# Nanobody replacements against a DUF4878 domain-containing protein

The target is a DUF4878 domain-containing protein from Gemmatimonadaceae.

Target sequence: MRGHAWPSRVRGTVAAMAVVVLSACAKQVVSSGTTLPGASPVPSVTTDDPSTFGSATGKGAIEGFLKAVNAQDLQGMSALWGNAKGLARDQFKREELEKRLIVMQCLIQHDKAVFPEDRPRLVTGGRQEFLIELTKQGASARTSITTVQGPGGRWLVEDVDVAKLRDFCR

Starting nanobody, numbered sequentially along the chain: QVQLQESGGGLVQAGGSLRLSCAASGSISSIDMMGWYRQAPGKQREFVAISFGGRIETAGSVKGRFTISRDNAKNTVYLQMNSLEPEDTAVYYCNVMHRLRFYWGQGTQVTVSA

A model of the two together, with the target as the first chain:
């Protein structure tokens, strides 16, 4: 049972970490990497809908979330984490959100992630639960990650079973 | 489910010290973070200190005066509060994160008189 008590007033203007990402049109204005100025955008990849959150699939939400974890990209994590009502960053006070994100990043960081099974288990409420094997510094742990569809049918990471991941956060 | 039991609040004169305690019980095989928040009259609840993964973060307004510590064998977090000032008067809430869910204590009153 995942009873998230979600205060609604503090949203993730966590940009306090100075991540200059324009969430309304990710990928189009400025990205911290190779900025495009001269290059035409390759139409084959407008990322999953840069003005929205979440992913088109549950697995995609997990993959994006894990990538953001390892990049220490708290804003990216916050765009993929939530519940059926929407993003956690729109439901927590900014300071609380930041503390949750740094703890999650620490617990879930990894060297390697594998989906031992391609198909998720279907659980109550339309949720998909994926088995994941994470490895860090030679230690492996099997855990599960639960995803759910939020507004607009976008998939979000809802819960990560961190019971076996405590040693990943040192 | 995690249950939290706070203790150690009270009335103290400015410059004094108090030690708050919060014991967690229940299904607590993996408490991920333990910490303290406070809420002064008429203000929003604010961060004081957290401990997770061998790391500690402390709010700038109390850094150097308040120290968080943890006894993992007892699943208990402490807040040692030294050099207390009247503006430290607040209800202090224990906060834990267990399986990525937050749990809050009932709060304990700390009152610092001039």
């Amino acid at each position: 049972m995942r009873g998230h008590a979600w205060p609604s007033r503090v949203r993730g203007t966590v940009a306090a970490m100075a991540v200059v990402v324009l969430s309304a049109c990710a990928k189009q204005v400025v990205s911290s990497g190779t900025t495009l100025p001269g290059a035409s955008p390759v139409p084959s990849v407008t990322t999953d809908d840069p003005s929205t959150f979440g992913s088109a699939t549950g697995k995609g939400a997990i993959e994006g979330f894990l990538k953001a974890v390892n990049a220490q990209d708290l804003q990216g994590m916050s765009a993929l984490w939530g519940n059926a009502k929407g993003l956690a960053r729109d439901q927590f006070k900014r300071e609380e959100l930041e503390k949750r994100l740094i703890v999650m990043q620490c617990l879930i960081q990894h060297d390697k992630a594998v989906f031992p099974e391609d198909r998720p288990r279907l659980v109550t409420g339309g949720r998909q639960e994926f088995l994941i094997e994470l490895t860090k510094q030679g230690a492996s742990a099997r855990t599960s990650i639960t995803t759910v569809q939020g507004p607009g049918g976008r998939w979000l990471v809802e819960d990560v079973d961190v019971a076996k991941l405590r040693d990943f956060c040192r | 489910q995690v249950q939290l039991q706070e203790s150690g609040g009270g009335l103290v004169q400015a410059g004094g010290s108090l030690r708050l305690s919060c014991a967690a019980s229940g299904s607590i095989s993996s408490i991920d973070m333990m910490g303290w928040y406070r809420q002064a009259p008429g203000k929003q609840r604010e961060f004081v200190a957290i401990s997770f993964g061998g790391r500690i973060e402390t709010a700038g307004s109390v850094k150097g005066r308040f120290t968080i510590s943890r006894d993992n064998a007892k699943n208990t977090v402490y807040l040692q509060m030294n050099s207390l000032e009247p503006e430290d008067t607040a209800v202090y809430y224990c906060n834990v994160m267990h399986r990525l869910r937050f749990y809050w204590g009932q709060g304990t009153q700390v009152t610092v008189s001039a």

All structures and binding effects described here are computed predictions, and none is measured.

## Alanine in place of Asp32

What does alanine in place of Asp32 do in CDR1? It is expected to enhance affinity. Aspartate rests against the target's Leu107, whereas alanine only grazes Leu107 and Val162, so removing a charge from this hydrophobic patch may help. The pose also shifts, and the binder's Arg99 gains a salt bridge to target Asp159. The variant becomes the parent sequence.

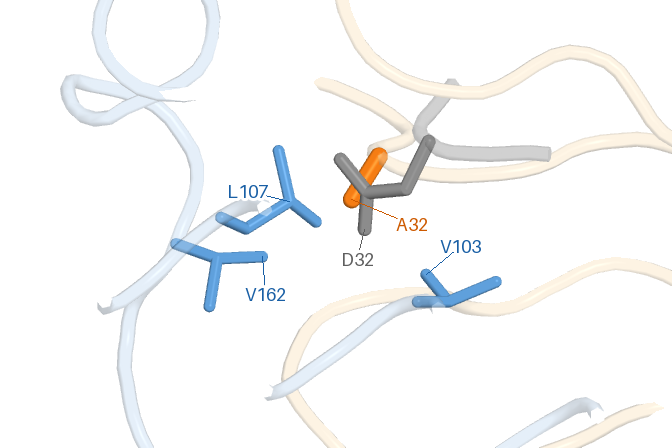
Ala32 near target Val103, Leu107 and Val162, with the old side chain gray, the new one orange and target residues blue. Throughout, dashed lines are the polar contacts of just the one model drawn; the description keeps to bonds found in a majority of the models.

## Tyrosine in place of Phe52, isoleucine in place of Leu100

How do tyrosine in place of Phe52 (CDR2) and isoleucine in place of Leu100 (CDR3) fare together? They outperform the parent sequence in silico and are carried forward. Tyrosine keeps the ring's contacts with target Val103, Cys106 and Cys169. Isoleucine retains leucine's contacts and also reaches target Trp81, perhaps fitting better, though neither replacement is tested alone.

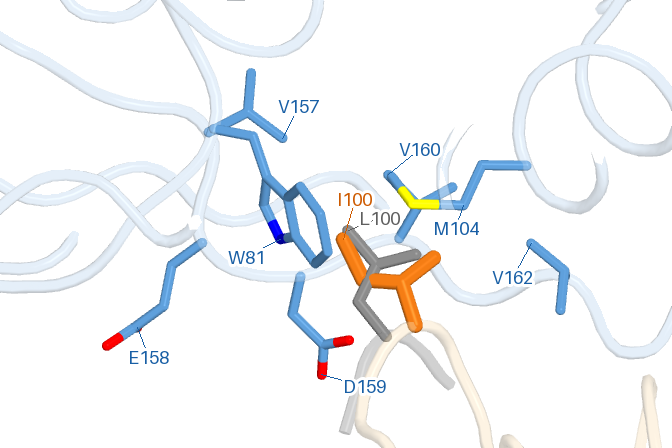
Isoleucine in place of Leu100, near target Trp81, Met104 and Asp159.

## Isoleucine in place of Ser30, asparagine in place of Gly53, phenylalanine in place of Asn95

What follows from isoleucine in place of Ser30, asparagine in place of Gly53 and phenylalanine in place of Asn95, one in each CDR? The modelled interaction gets much weaker. The binder adopts a different pose, in which Ile30 lacks serine's hydrogen bond to target Arg166 and Asn53 has no lasting contact. Phe95 meets target Phe92 and Arg100, evidently without compensating.

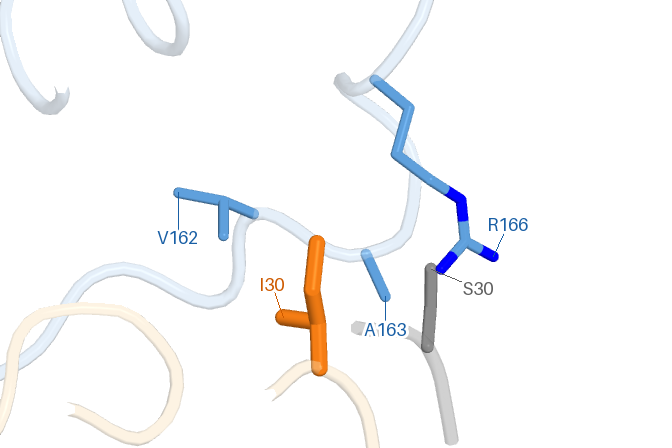
Isoleucine in place of Ser30, near target Val162, Ala163 and Arg166.

## Phenylalanine in place of Ala32, tyrosine in place of Met97

What about phenylalanine in place of Ala32 and tyrosine in place of Met97 in CDR3? The pair is predicted to be severely damaging, and no reliable binding position emerges. The original residues lie by target Leu107 and Val103, respectively, where either ring might be too bulky.

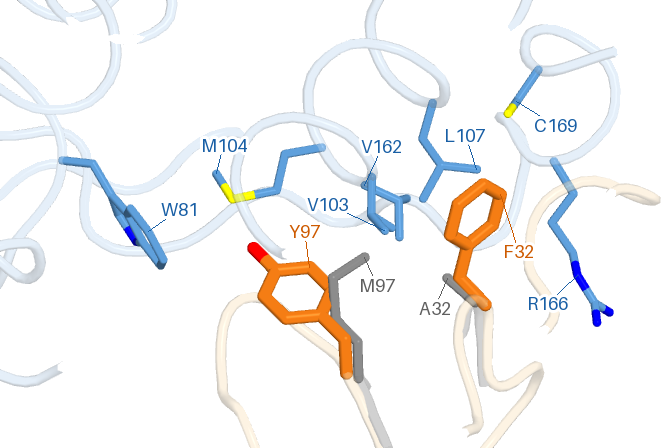
Phe32 and Tyr97 laid onto the earlier pose, near target Val103, Met104 and Leu107.

## Serine in place of Gly54 and Glu57, lysine in place of Tyr103

How does the binder respond to serine in place of both Gly54 and Glu57 in CDR2, plus lysine in place of Tyr103 in CDR3? It underperforms badly in silico and docks differently. Gly54's backbone hydrogen bond to target Cys169, Glu57's salt bridge to target Lys99 and Tyr103's contact with target Gly3 all disappear. Any of these losses could contribute.

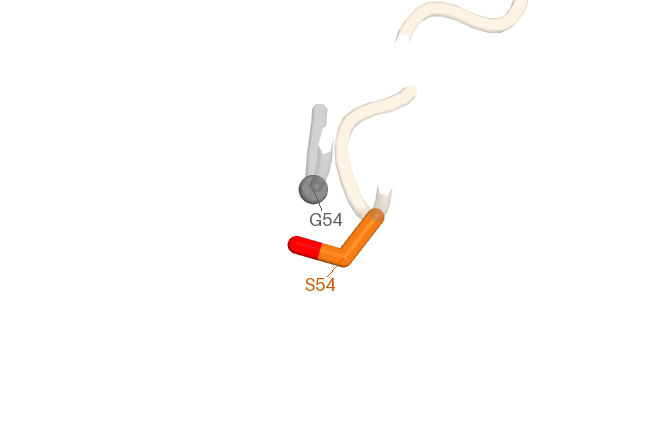
Serine in place of Gly54, with the old binder laid onto the new pose and no target residue close enough to draw.

## Leucine in place of Arg99

What is the effect of leucine in place of Arg99 in CDR3? It is expected to reduce affinity. Leucine still touches target Asp159 and Asp161 but cannot form arginine's salt bridges with them. This acidic stretch appears to favor a positive partner, and a new salt bridge from the binder's Arg101 to target Glu158 does not make up the loss.

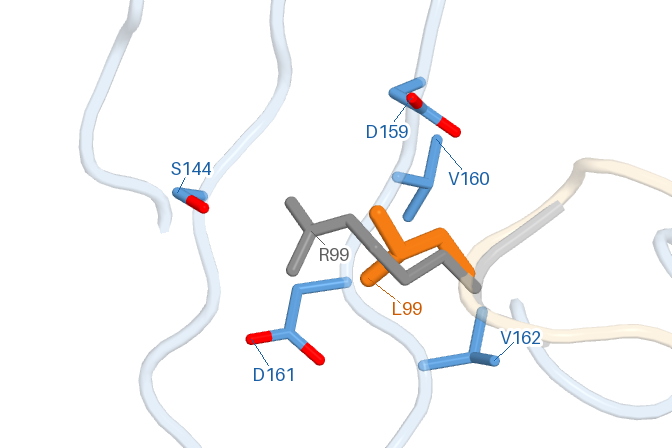
Leucine in place of Arg99, near target Asp159 and Asp161.

## Phenylalanine in place of Ser27, serine in place of Arg101

Do phenylalanine in place of Ser27 (CDR1) and serine in place of Arg101 (CDR3) alter predicted binding? Yes, the modelled interaction gets weaker. Neither residue at position 27 engages the target. Ser101 gives up arginine's light contacts with target Trp6, Glu158 and Asp159, perhaps being too short, and the binder's Ile100 loses its backbone hydrogen bond to Asp159.

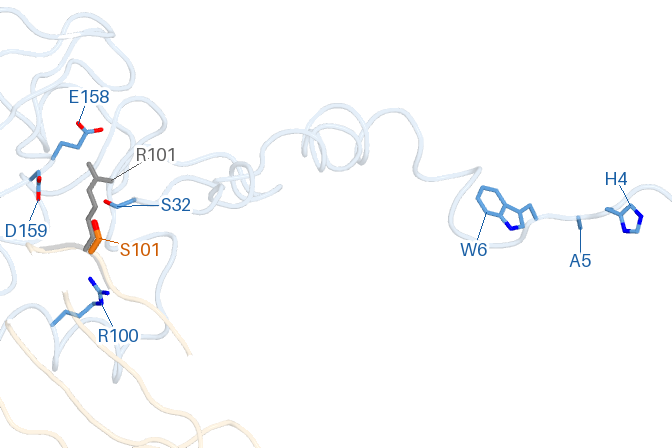
Serine in place of Arg101, near target Trp6, Glu158 and Asp159.

## Glutamate in place of Ile31 and Phe102, threonine in place of Tyr103

Where does glutamate in place of both Ile31 (CDR1) and Phe102 (CDR3), with threonine in place of Tyr103, leave the design? It underperforms heavily in silico, with no dependable pose. Ile31 only brushes target Arg166, while Phe102 lies against target Trp81 and Arg100. A charge beside Trp81 may be costly, but the step does not isolate it.

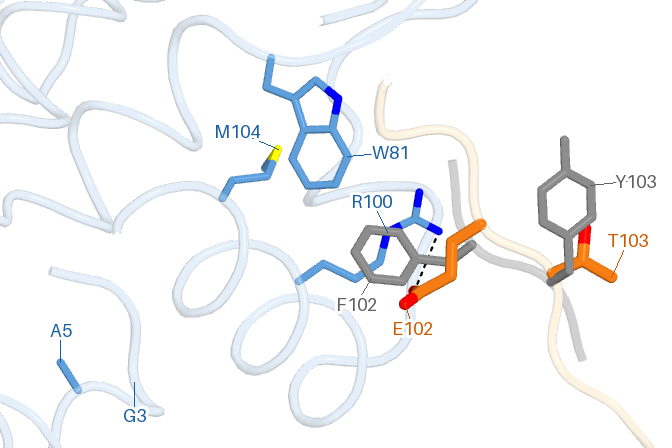
Glu102 and Thr103, near target Gly3, Trp81 and Arg100.

## Glutamate in place of Met97, phenylalanine in place of Tyr103

What comes of glutamate in place of Met97 and phenylalanine in place of Tyr103? The pair is expected to reduce affinity. Glu97 trades methionine's contact with target Val103 for contact with Trp81 and a salt bridge to Arg100, while Phe103 loses touch with target Gly3. The pose shifts, and the binder's Arg45 loses its salt bridge to target Glu96. A new charge pair may not repay lost hydrophobic packing.

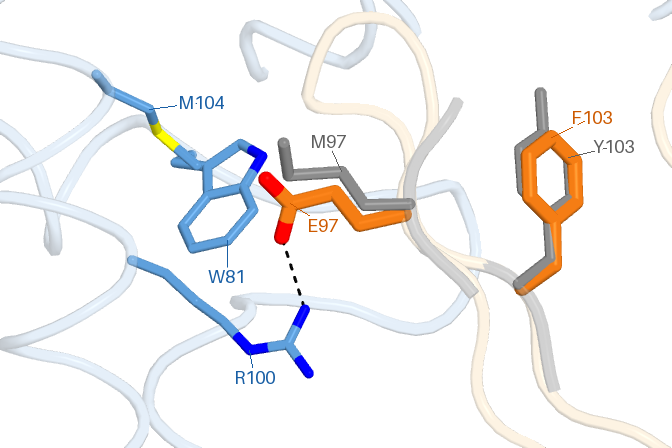
The Glu97 and Phe103 replacements, with the old binder laid onto the new pose, near target Trp81, Arg100 and Met104.

## Proline in place of Ser29, arginine in place of Tyr52, serine in place of Tyr103

How do proline in place of Ser29 (CDR1), arginine in place of Tyr52 and serine in place of Tyr103 perform? They are predicted to be highly damaging, leaving the pose uncertain. Arginine would bring charge to the nonpolar patch of target Val103, Cys106 and Cys169. Proline's rigidity or the loss of the binder's Tyr103 ring could also matter.

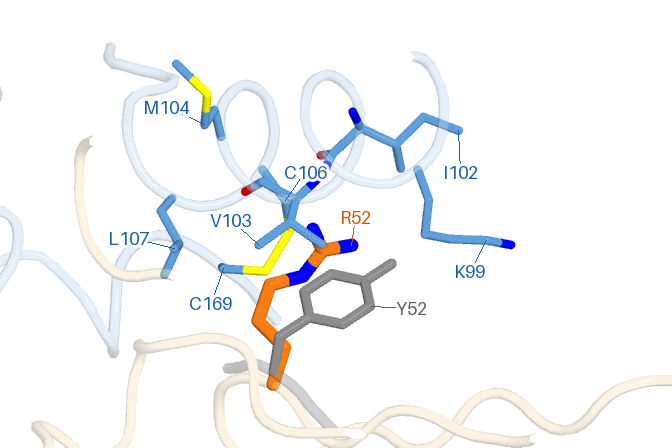
Arg52 laid onto the earlier pose, near target Val103, Cys106 and Cys169.

## Histidine in place of Phe102

What happens with histidine in place of Phe102 alone? The modelled interaction gets far weaker, and the binder cannot be placed with confidence. A more polar ring may sit poorly where phenylalanine meets target Trp81 and Arg100, though the contacts do not explain so large an effect.

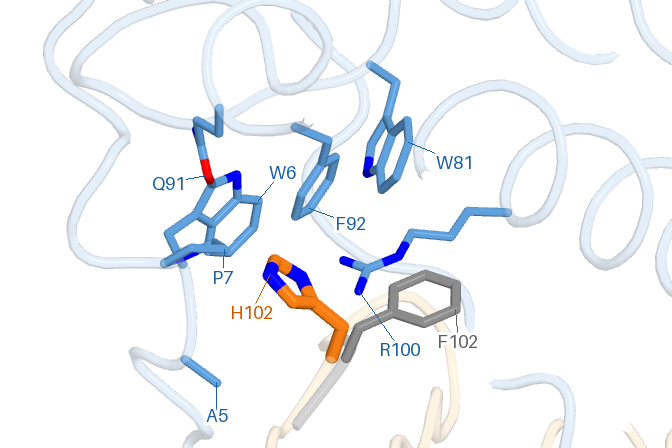
His102 laid onto the earlier pose, near target Trp81, Phe92 and Arg100.

## Valine in place of Gly53

How does CDR2 take valine in place of Gly53? The replacement underperforms in silico. Glycine skims target Arg166 and Cys169, whereas valine just reaches target Val103 in a shifted pose. The binder's Phe47 also loses contact with target Lys99. The loop may depend on glycine's small size or backbone freedom.

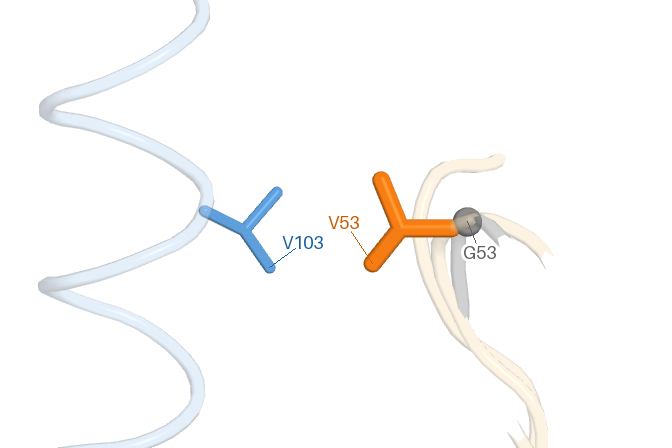
Valine in place of Gly53, with the old binder laid onto the new pose, near target Val103.

## Asparagine in place of Ser30, valine in place of Ile100

What do asparagine in place of Ser30 and valine in place of Ile100 bring? They are expected to reduce affinity. Asn30 hydrogen-bonds to the backbone of target Ala163 instead of to Arg166. The shorter Val100 gains a backbone hydrogen bond with target Val160 but no longer reaches Trp81, which may be the greater loss.

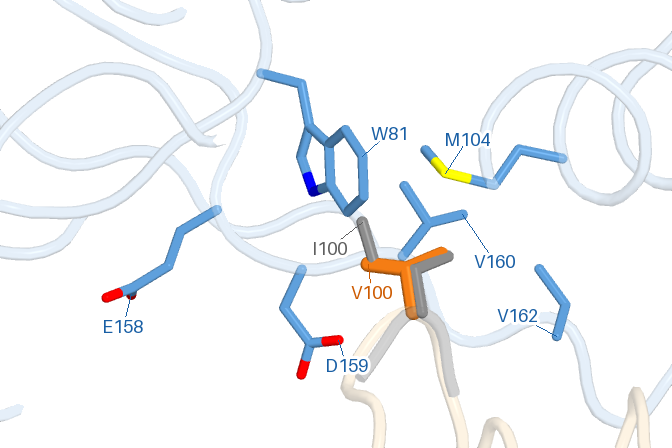
Valine in place of Ile100, near target Trp81, Met104 and Val160.

## Tyrosine in place of Asn95, glutamine in place of Arg101, glycine in place of Phe102

How does CDR3 fare with tyrosine in place of Asn95, glutamine in place of Arg101 and glycine in place of Phe102? The combination is predicted to be advantageous and becomes the parent sequence. Where asparagine only grazes target Arg100, Tyr95 lies against Arg100 and Glu96, hydrogen-bonding to the latter. Gln101 hydrogen-bonds to target Asp159 and the Glu158 backbone. These gains may jointly outweigh losing Phe102's packing and the salt bridge from the binder's Arg45.

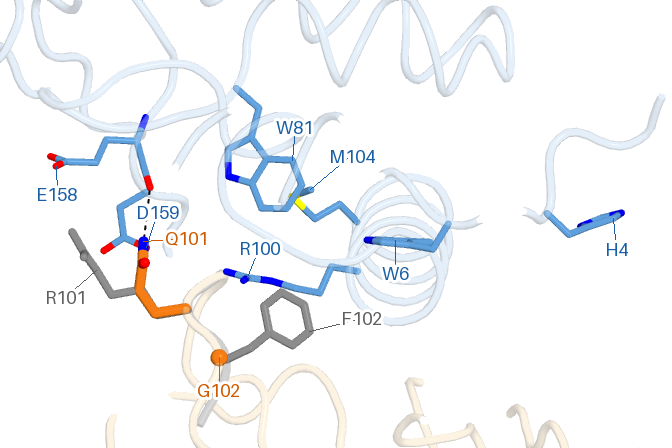
Gln101 and Gly102, near target Trp81, Arg100, Glu158 and Asp159.

## Leucine in place of Gly53, proline in place of Gly54, glutamate in place of Tyr95

What results from leucine in place of Gly53, proline in place of Gly54 and glutamate in place of Tyr95? The modelled interaction gets weaker. Leu53 adds no contact, and Pro54, which has no amide hydrogen, touches target Arg170 but loses the backbone bond to Cys169. Glu95 forms a salt bridge with target Arg100 while giving up the ring's packing and its hydrogen bond to Glu96.

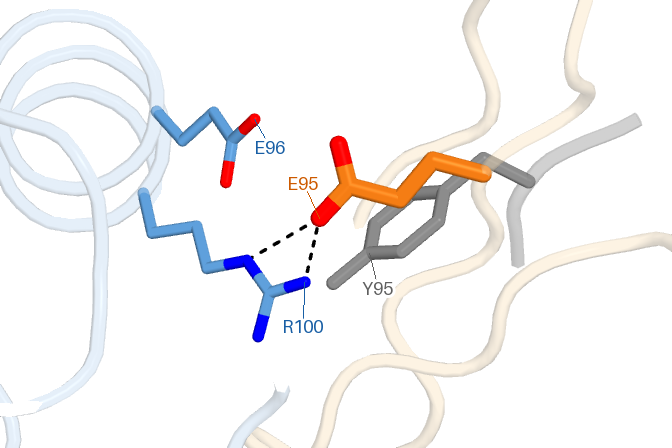
Glutamate in place of Tyr95, near target Glu96 and Arg100.

## Glutamate in place of Met33, tryptophan in place of Tyr52, phenylalanine in place of Gly102

What about glutamate in place of Met33 (CDR1), tryptophan in place of Tyr52 and phenylalanine in place of Gly102? They are expected to reduce affinity sharply. Trp52 keeps tyrosine's contacts, Phe102 reaches target Trp81, and Glu33 forms a salt bridge with target Arg100. However, the pose shifts, separating the binder's Phe47 and Ile50 from target Glu95 and Lys99, respectively. Added bulk, or charge against target Val103, could be responsible.

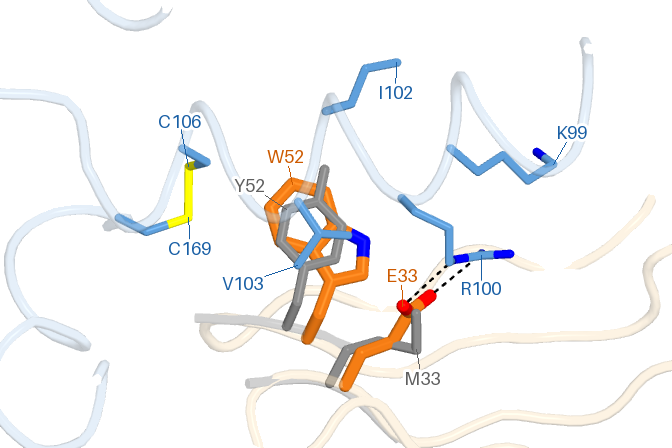
Trp52 and Glu33, near target Arg100, Val103 and Cys106.

## Phenylalanine in place of Tyr95

Does phenylalanine in place of Tyr95 make a difference? It is predicted to be tolerated, with essentially no change, and the parent sequence stays. The ring still lies against target Glu96 and Arg100, while the binder's Trp104 picks up a hydrogen bond to Glu96. The hydroxyl therefore seems dispensable.

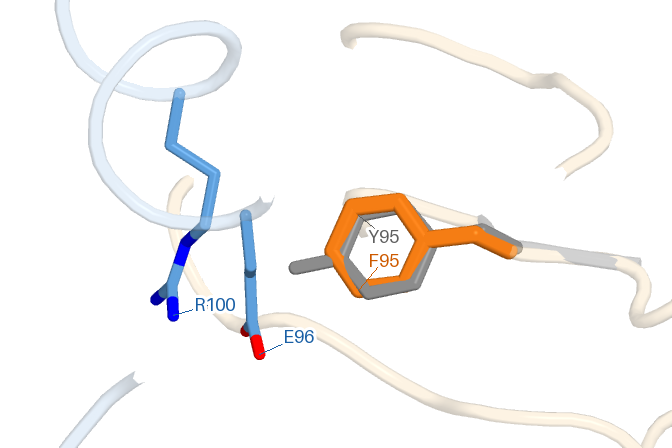
Phenylalanine in place of Tyr95, near target Glu96 and Arg100.

## What does this target want from a binder?

The best design carries Ala32, Tyr52, Tyr95, Ile100, Gln101 and Gly102. It far outperforms the starting nanobody in silico, with a confidently predicted interface.

Final sequence: QVQLQESGGGLVQAGGSLRLSCAASGSISSIAMMGWYRQAPGKQREFVAISYGGRIETAGSVKGRFTISRDNAKNTVYLQMNSLEPEDTAVYYCYVMHRIQGYWGQGTQVTVSA

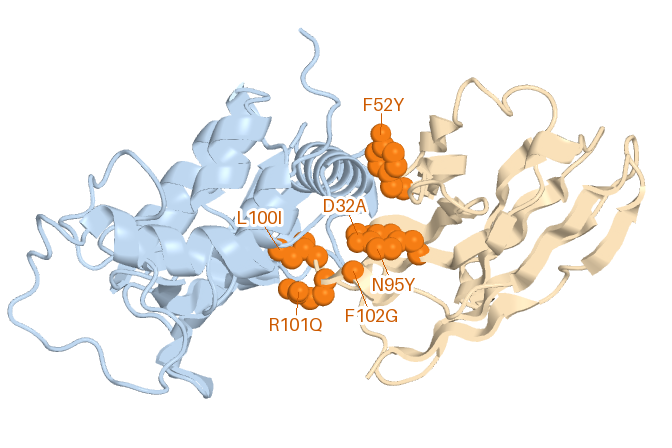
The final complex, with the target pale blue, the binder pale orange and side chains that differ from the start as orange spheres.

The predictions favor uncharged packing on the target's helix around Val103, supplied by the binder's Met33, Tyr52 and Met97, with a small residue at binder position 32. They also favor isoleucine at binder position 100, reaching target Trp81 and Met104, and an aromatic ring at 95, against target Glu96 and Arg100.

Polar contacts complete the modelled interface. The binder's Arg99 pairs with target Asp159 and Asp161, its Gln101 hydrogen-bonds nearby, and its Glu57 pairs with target Lys99. Its glycines at 53 and 54 lie by target Cys169.

The clearest replacements to avoid are leucine at binder position 99, valine at 53 and histidine at 102, each predicted to be damaging alone. Charges at 33, 52 or 97 and rings at 32 or 97 also look unfavorable, although they are tested only in combination.